Side chain replacements in a nanobody against an archaeal Toprim domain protein

The target was a Toprim domain-containing protein from Archaea: MSLSRRKFDYILEHVKRLKELSMECPVIVEGARDEQALRAVGVEGEILKVQTAGSVVEFCEGIAARYDEVILFTDLDSAGKRIGKAVKKYLTDKGVKVDDNTAKRLMYALDTAEAENLSKRFEKACRRFRYP

The starting nanobody, numbered sequentially along its chain, was: QVKLEESGGGSVQTGGSLRLTCAASGRTSSIFLMGWFRQAPGKEREFVSGITWFNGFTGYADSVKGRFTISRDNAKNTVDLQMNSLKPEDTAIYYCAATFGVIFRLDGGSSNYWGQGTQVTVSS

Folding the sequences together gives this model.
Amino acid sequence: MSLSRRKFDYILEHVKRLKELSMECPVIVEGARDEQALRAVGVEGEILKVQTAGSVVEFCEGIAARYDEVILFTDLDSAGKRIGKAVKKYLTDKGVKVDDNTAKRLMYALDTAEAENLSKRFEKACRRFRYP
Amino acid sequence: QVKLEESGGGSVQTGGSLRLTCAASGRTSSIFLMGWFRQAPGKEREFVSGITWFNGFTGYADSVKGRFTISRDNAKNTVDLQMNSLKPEDTAIYYCAATFGVIFRLDGGSSNYWGQGTQVTVSS
């Protein structure tokens, strides 16, 4: 993986974007380790964990009753994509806006398919570019 | 609007220490990055140290590494600069800075908020 200064600036802007969005709507992750990683990069808003519900349907019904928009931050491996697709389809069918682009762009730029690794990858990038 | 107020400046002999504090007020929840710049007479304002608000990563100019330490207090909305082993070349007006952007800009952009500055004088 080649991490250029331009790609690093892109990563910084998307971390800032994620932080800002999280103050407006909840971020959906799979489990507690993902939540820990998002907190470590500065997500301060509500984080909802799919693994705390008995089913994807129960999880999504709770969300549709409370929120108009969510940020979807599930893993990009095959299991995470299956969960994310189900969540996105259900919530979209109920009229909830789903942003999964911020997560995909950020994980892709940091060369990780797992949300739980995001903070370690971001920290390494910051050290490489002596940021701030 | 963000308002920044510096304190802790003064005069000290070479080898001495000073601690600067910057208190932020107003729309502080939108601050992404805070830090310190300095300006000696006849010179351009230069970066000294910065800290990311969201996770506390720190950065330093090469000229101050190992001597200066930046820290934050999220509950008080303050940033401190501990300056040890001071040298005459550290003499300057020190400015607190904050930005909602991901980097500080000195190119005339409007993304930075500045304090009024505090004088630090290091005598030989």

All structures here were computer models, and all binding outcomes were predicted from them rather than measured.

The first step made G50Y and G59N in the binder's CDR2, where both glycines grazed target P132. Together they were predicted to impair binding severely. No reliable pose emerged, perhaps because there was little room for added side chains.

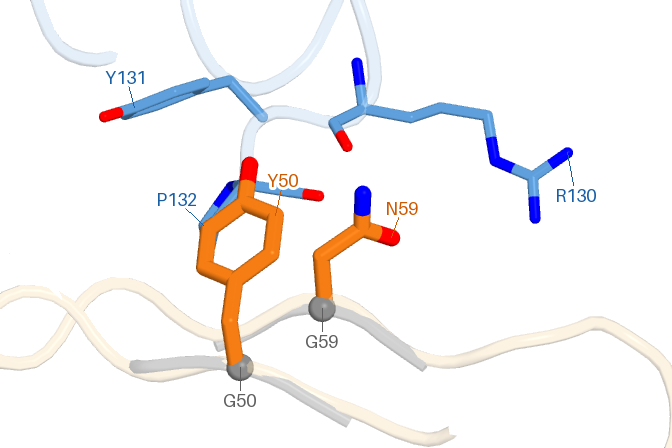
G50Y and G59N overlaid on the earlier pose near target R130, Y131 and P132, with old side chains gray, new ones orange and target residues blue. In every panel, a dashed line is a polar contact in that particular model; the text counts only contacts that most of the models share.

Next came I103V in CDR3, where isoleucine brushed target Y131. Predicted affinity stayed about level, so the starting design was retained. Valine lightly touched target R5, L12 and Y131, apparently exchanging one marginal fit for another.

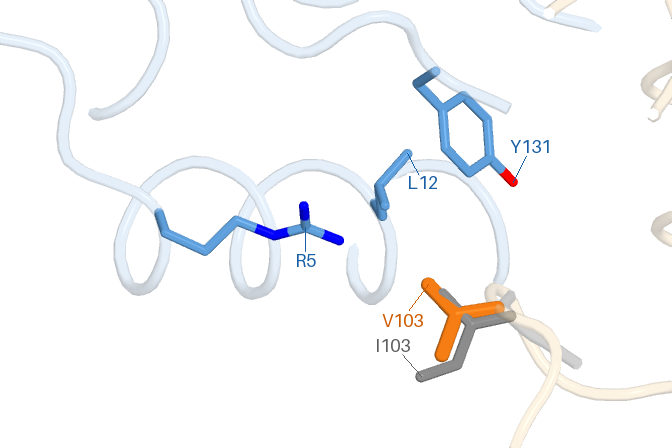
I103V with target R5, L12 and Y131.

Step three paired G59M, beside target P132, with F100Y in CDR3, where phenylalanine had a backbone hydrogen bond with target K16. In silico, the pair lowered affinity sharply. The binder could not be placed reliably, and neither replacement could be blamed individually.

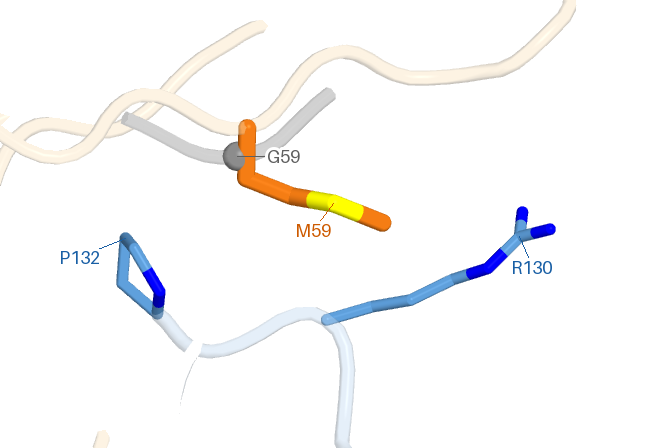
G59M with target R130 and P132.

T52I replaced a CDR2 threonine that rested against target Y131 and P132. The predicted verdict was greatly improved binding, making this the best design so far. Isoleucine kept both contacts, while binder F32 and L33 gained packing against target Y131, and binder F57 against target R127. Trading a hydroxyl for more hydrocarbon probably suited the tyrosine and proline rings and helped neighboring side chains settle.

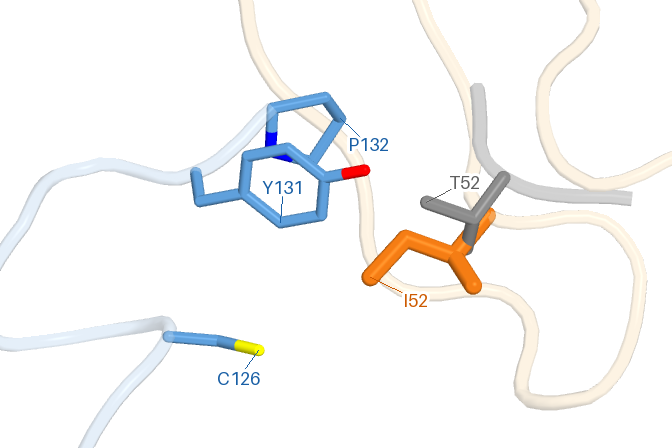
T52I with target C126, Y131 and P132.

Building on that, step five combined I52F and F54L in CDR2. I52 lay against target Y131 and P132, and F54 against target V15, A40, V41, G42 and F122. In this binder, the pair was predicted to weaken binding greatly. No dependable pose resulted. Crowding at 52, lost ring surface at 54, or both could have been responsible.

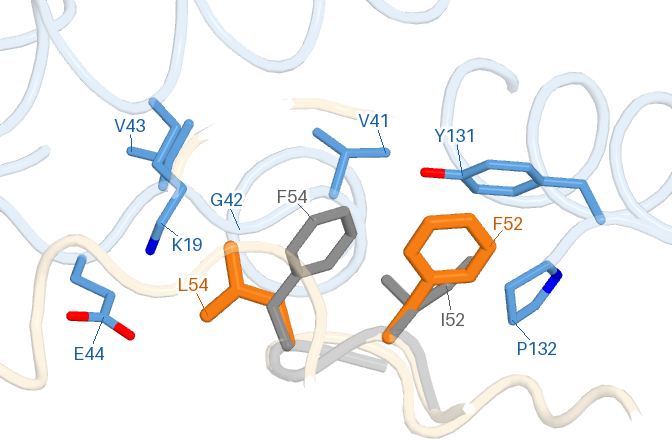
I52F and F54L overlaid on the earlier pose near target K19, V41, G42, Y131 and P132.

V102L changed a CDR3 valine that sat against target L12, E13 and K16 and shared a backbone hydrogen bond with target Y131. Computed affinity went far down. Leucine kept all those interactions, so the contacts did not explain the loss, though valine's compact shape may have fitted better.

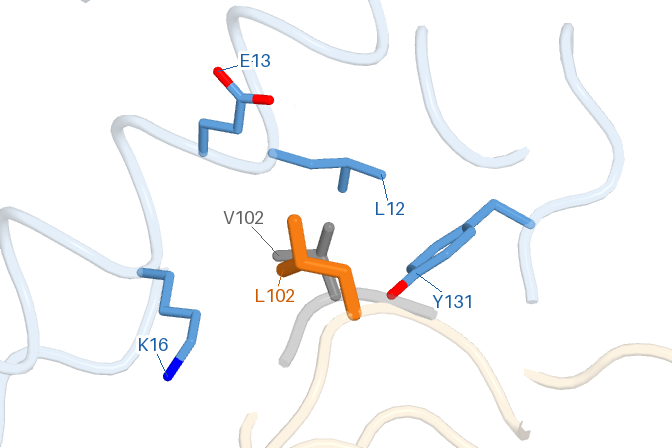
V102L with target L12, E13, K16 and Y131.

In CDR1, F32V replaced a ring that contacted target V15, K16 and Y131. Modeled affinity fell steeply, and no trustworthy pose remained. Valine was probably too short to bridge the target's helix and its C-terminal tail.

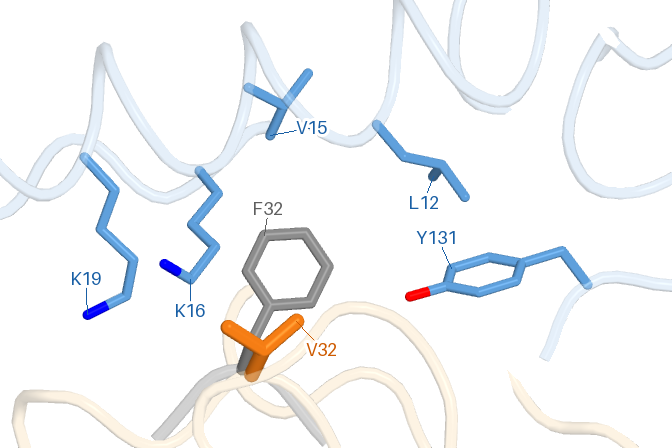
F32V with target L12, V15, K16, K19 and Y131.

Step eight joined G59L with F100W. In the best design so far, G59 just reached target P132 and F100 only skimmed target K16. The computed verdict was much weaker binding. The pose was uncertain, though added bulk at either site was a plausible cause.

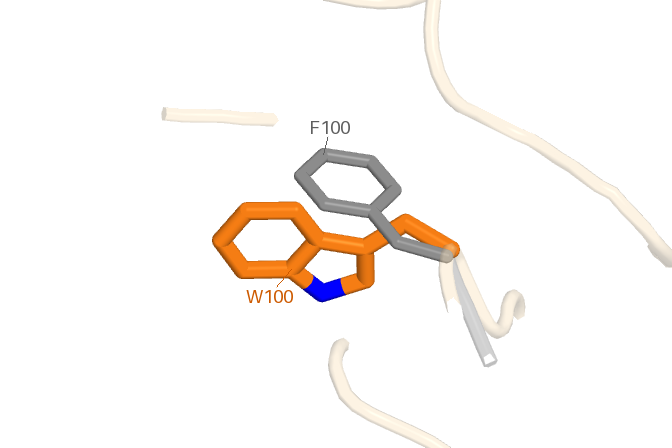
F100W overlaid on the earlier pose, with no target residue close enough to draw.

F54S put a small polar residue in place of the CDR2 ring covering target V15, A40, V41, G42 and F122. On its own, it was predicted to impair binding badly. Serine contacted target K19 and G42. Binder I52 and N55 picked up target F122 and V41 respectively, but binder F32 lost target Y131 and binder F57 lost target R127. This largely nonpolar patch seemed to need a broad hydrophobic side chain.

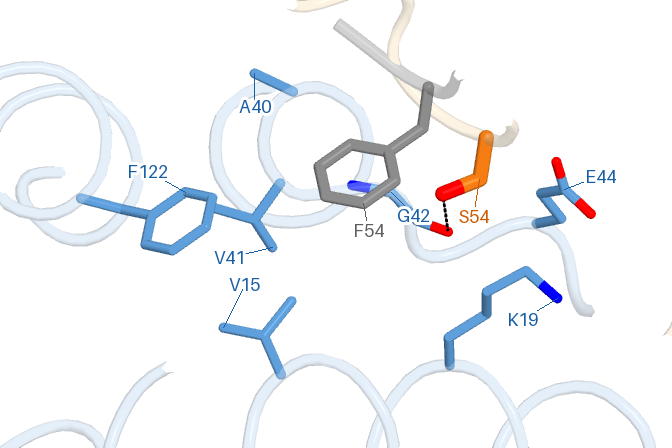
F54S with target V15, K19, A40, V41, G42 and F122.

Step ten made L33E in CDR1 and I51L in CDR2. L33 pressed against target Y131 and P132, while I51 only brushed P132. Predicted affinity dropped heavily, with no reliable pose. Burying a charge against those rings was the likelier problem, although the replacements were not separated.

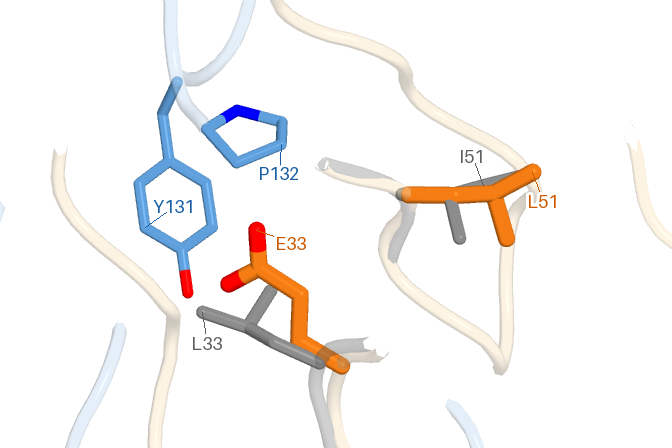
L33E and I51L overlaid on the earlier pose near target Y131 and P132.

I31D changed a CDR1 isoleucine in slight contact with target K19. In silico, it greatly reduced affinity. The model settled on no clear pose, despite the chance of a salt bridge. Such a slight original contact did not explain the loss, but isoleucine may have supported the loop's shape.

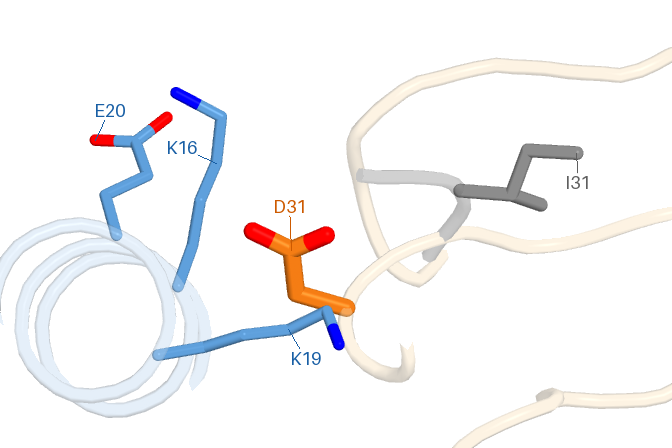
I31D overlaid on the earlier pose near target K16, K19 and E20.

Step twelve tried F100W alone, at the CDR3 ring that skimmed target K16. The predicted verdict was reduced binding. Tryptophan touched K16 just as lightly, leaving the cause unclear. The loss was smaller than in step eight, suggesting that G59L had added harm there.

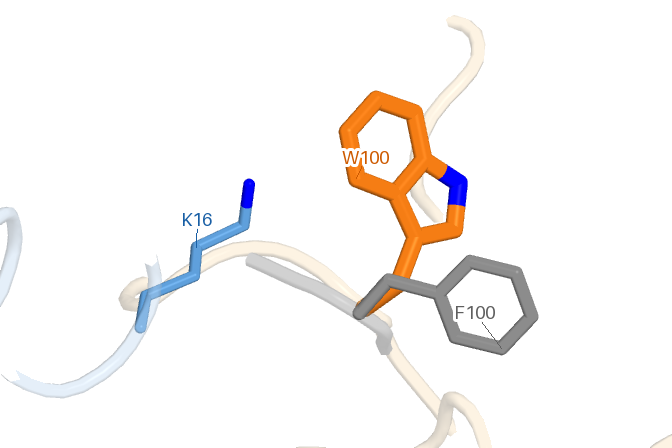
F100W with target K16.

L33F and V102I came together next. L33 lay on target Y131 and P132, and V102 on target L12, E13 and K16, with its backbone hydrogen bond to Y131. Once introduced, they were predicted to impair binding severely. No convincing pose was found. Both stayed hydrophobic but grew, so either may have overfilled a snug site.

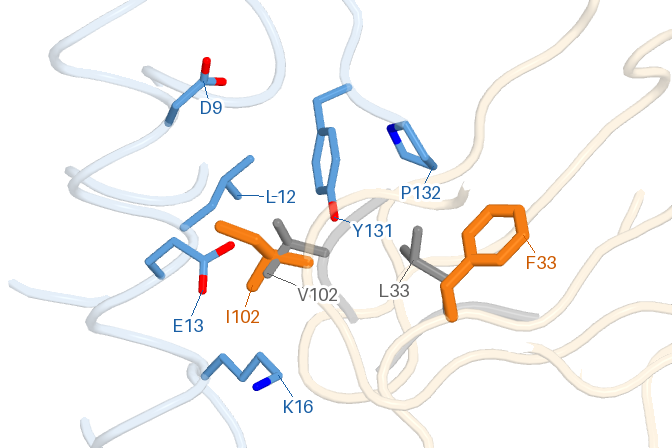
L33F and V102I overlaid on the earlier pose near target L12, E13, K16, Y131 and P132.

Step fourteen made F57W and T58Y in CDR2. F57 leaned on target E123, C126 and R127, and T58 grazed target P132. Computed affinity went down. Tryptophan retained only C126, and tyrosine still just grazed P132. The larger ring at 57 may have fitted the target helix poorly, though T58Y could also have contributed.

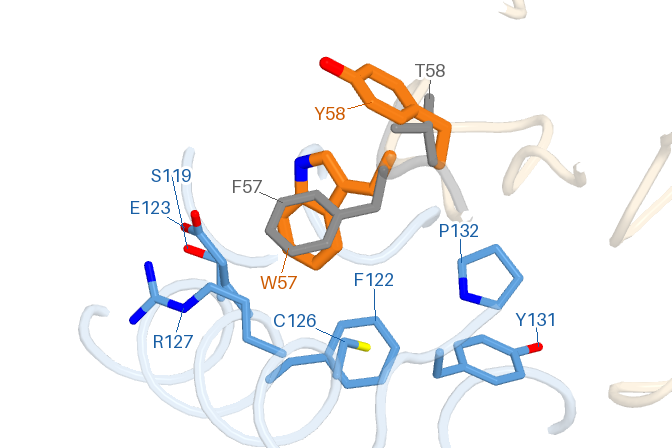
F57W and T58Y with target E123, C126, R127, Y131 and P132.

Step fifteen combined F57I with I103Y. F57 contacted target E123, C126 and R127, while I103 in CDR3 now had no consistent partner. In silico, the pair raised affinity, and it joined T52I in the best design so far. I57 kept E123 and C126. Y103 hydrogen bonded to target R5 and D9 and lay against target D9, L12 and Y131. A ring tipped with a hydroxyl plausibly suited this mixed polar and nonpolar surface, but neither replacement was tested alone.

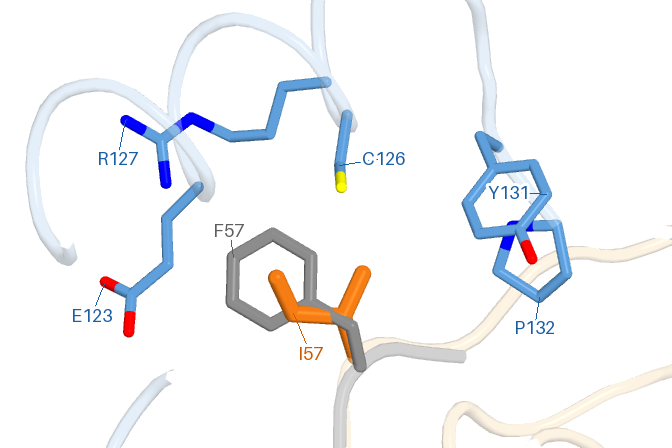
F57I with target E123, C126, R127, Y131 and P132.

R105S replaced a CDR3 arginine with no lasting target contact. The predicted verdict was essentially unchanged binding, and it was not carried forward. Serine also found no steady partner, suggesting that the position lay outside the interface.

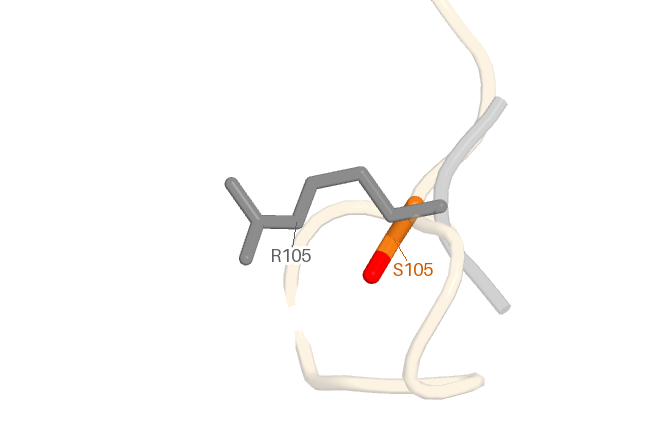
R105S, with no target residue close enough to draw.

Step seventeen paired G59L, beside target P132, with V102K, at the valine contacting target L12, E13, K16 and Y131. In this binder, they were predicted to weaken binding drastically. The pose was unresolved. Lysine might have paired with E13, but would also have brought length and positive charge near K16, and G59L was already suspect.

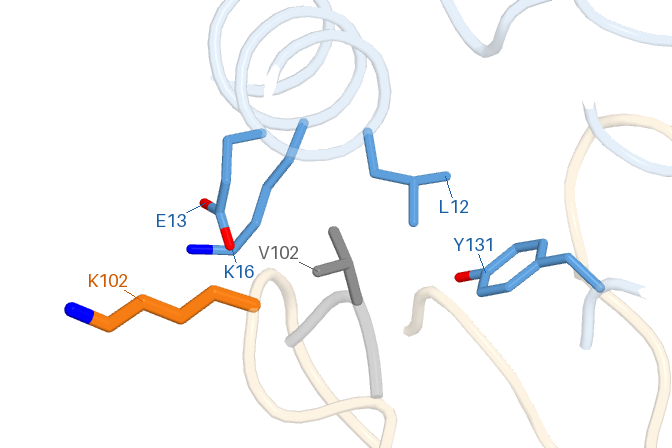
V102K overlaid on the earlier pose near target L12, E13, K16 and Y131.

G101S and D107K both changed CDR3, where G101 brushed target K16 and D107 had no stable target contact. Predicted affinity fell a long way, and no credible pose emerged. The sparse original contacts offered little explanation, though losing glycine's flexibility or reversing a charge could have disturbed the loop.

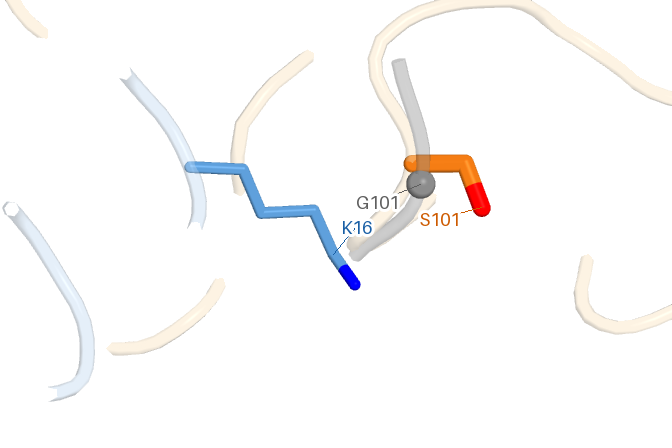
G101S overlaid on the earlier pose near target K16.

The best design overall came from step fifteen and carried T52I, F57I and I103Y. It had a confidently modeled interface and was predicted to bind far better than the start. Its sequence was: QVKLEESGGGSVQTGGSLRLTCAASGRTSSIFLMGWFRQAPGKEREFVSGIIWFNGITGYADSVKGRFTISRDNAKNTVDLQMNSLKPEDTAIYYCAATFGVYFRLDGGSSNYWGQGTQVTVSS

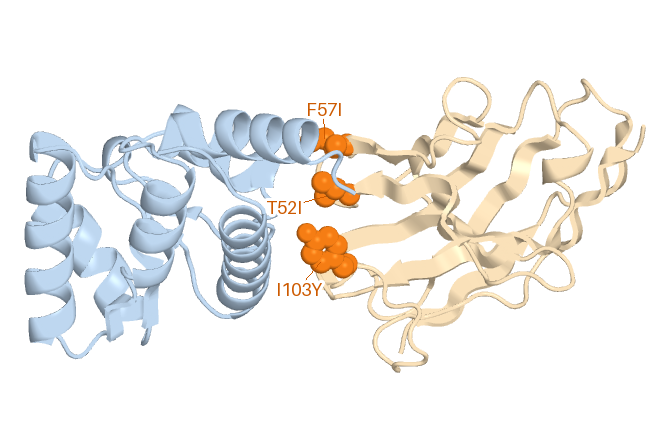
The whole final complex, with the target pale blue, the binder pale orange and the side chains from T52I, F57I and I103Y as orange spheres.

Against this target, the predictions favored a closely fitted, mostly hydrophobic interface. Binder L33 and I52 supplied medium aliphatic side chains against target Y131 and P132, with T52I the only gain traced to a single replacement. Phenylalanine was favored at binder 32, spanning target V15, K16 and Y131, and at 54, covering the patch around target V41 and F122. Binder 102 did best as a compact valine against target L12, E13 and K16, where even leucine was costly. Binder I57, on target E123 and C126, was favored together with Y103, which added hydrogen bonds to target R5 and D9.

The predictions argued against small side chains at binder 32 or 54, aspartate at 31 and tryptophan at 100. They also disfavored every variant that replaced glycine 50, 59 or 101, put a charge at 33 or 102, or put an aromatic ring at 33 or 52, although those changes were only tried in pairs. Light contact with the target was no guarantee that a position had room for something larger.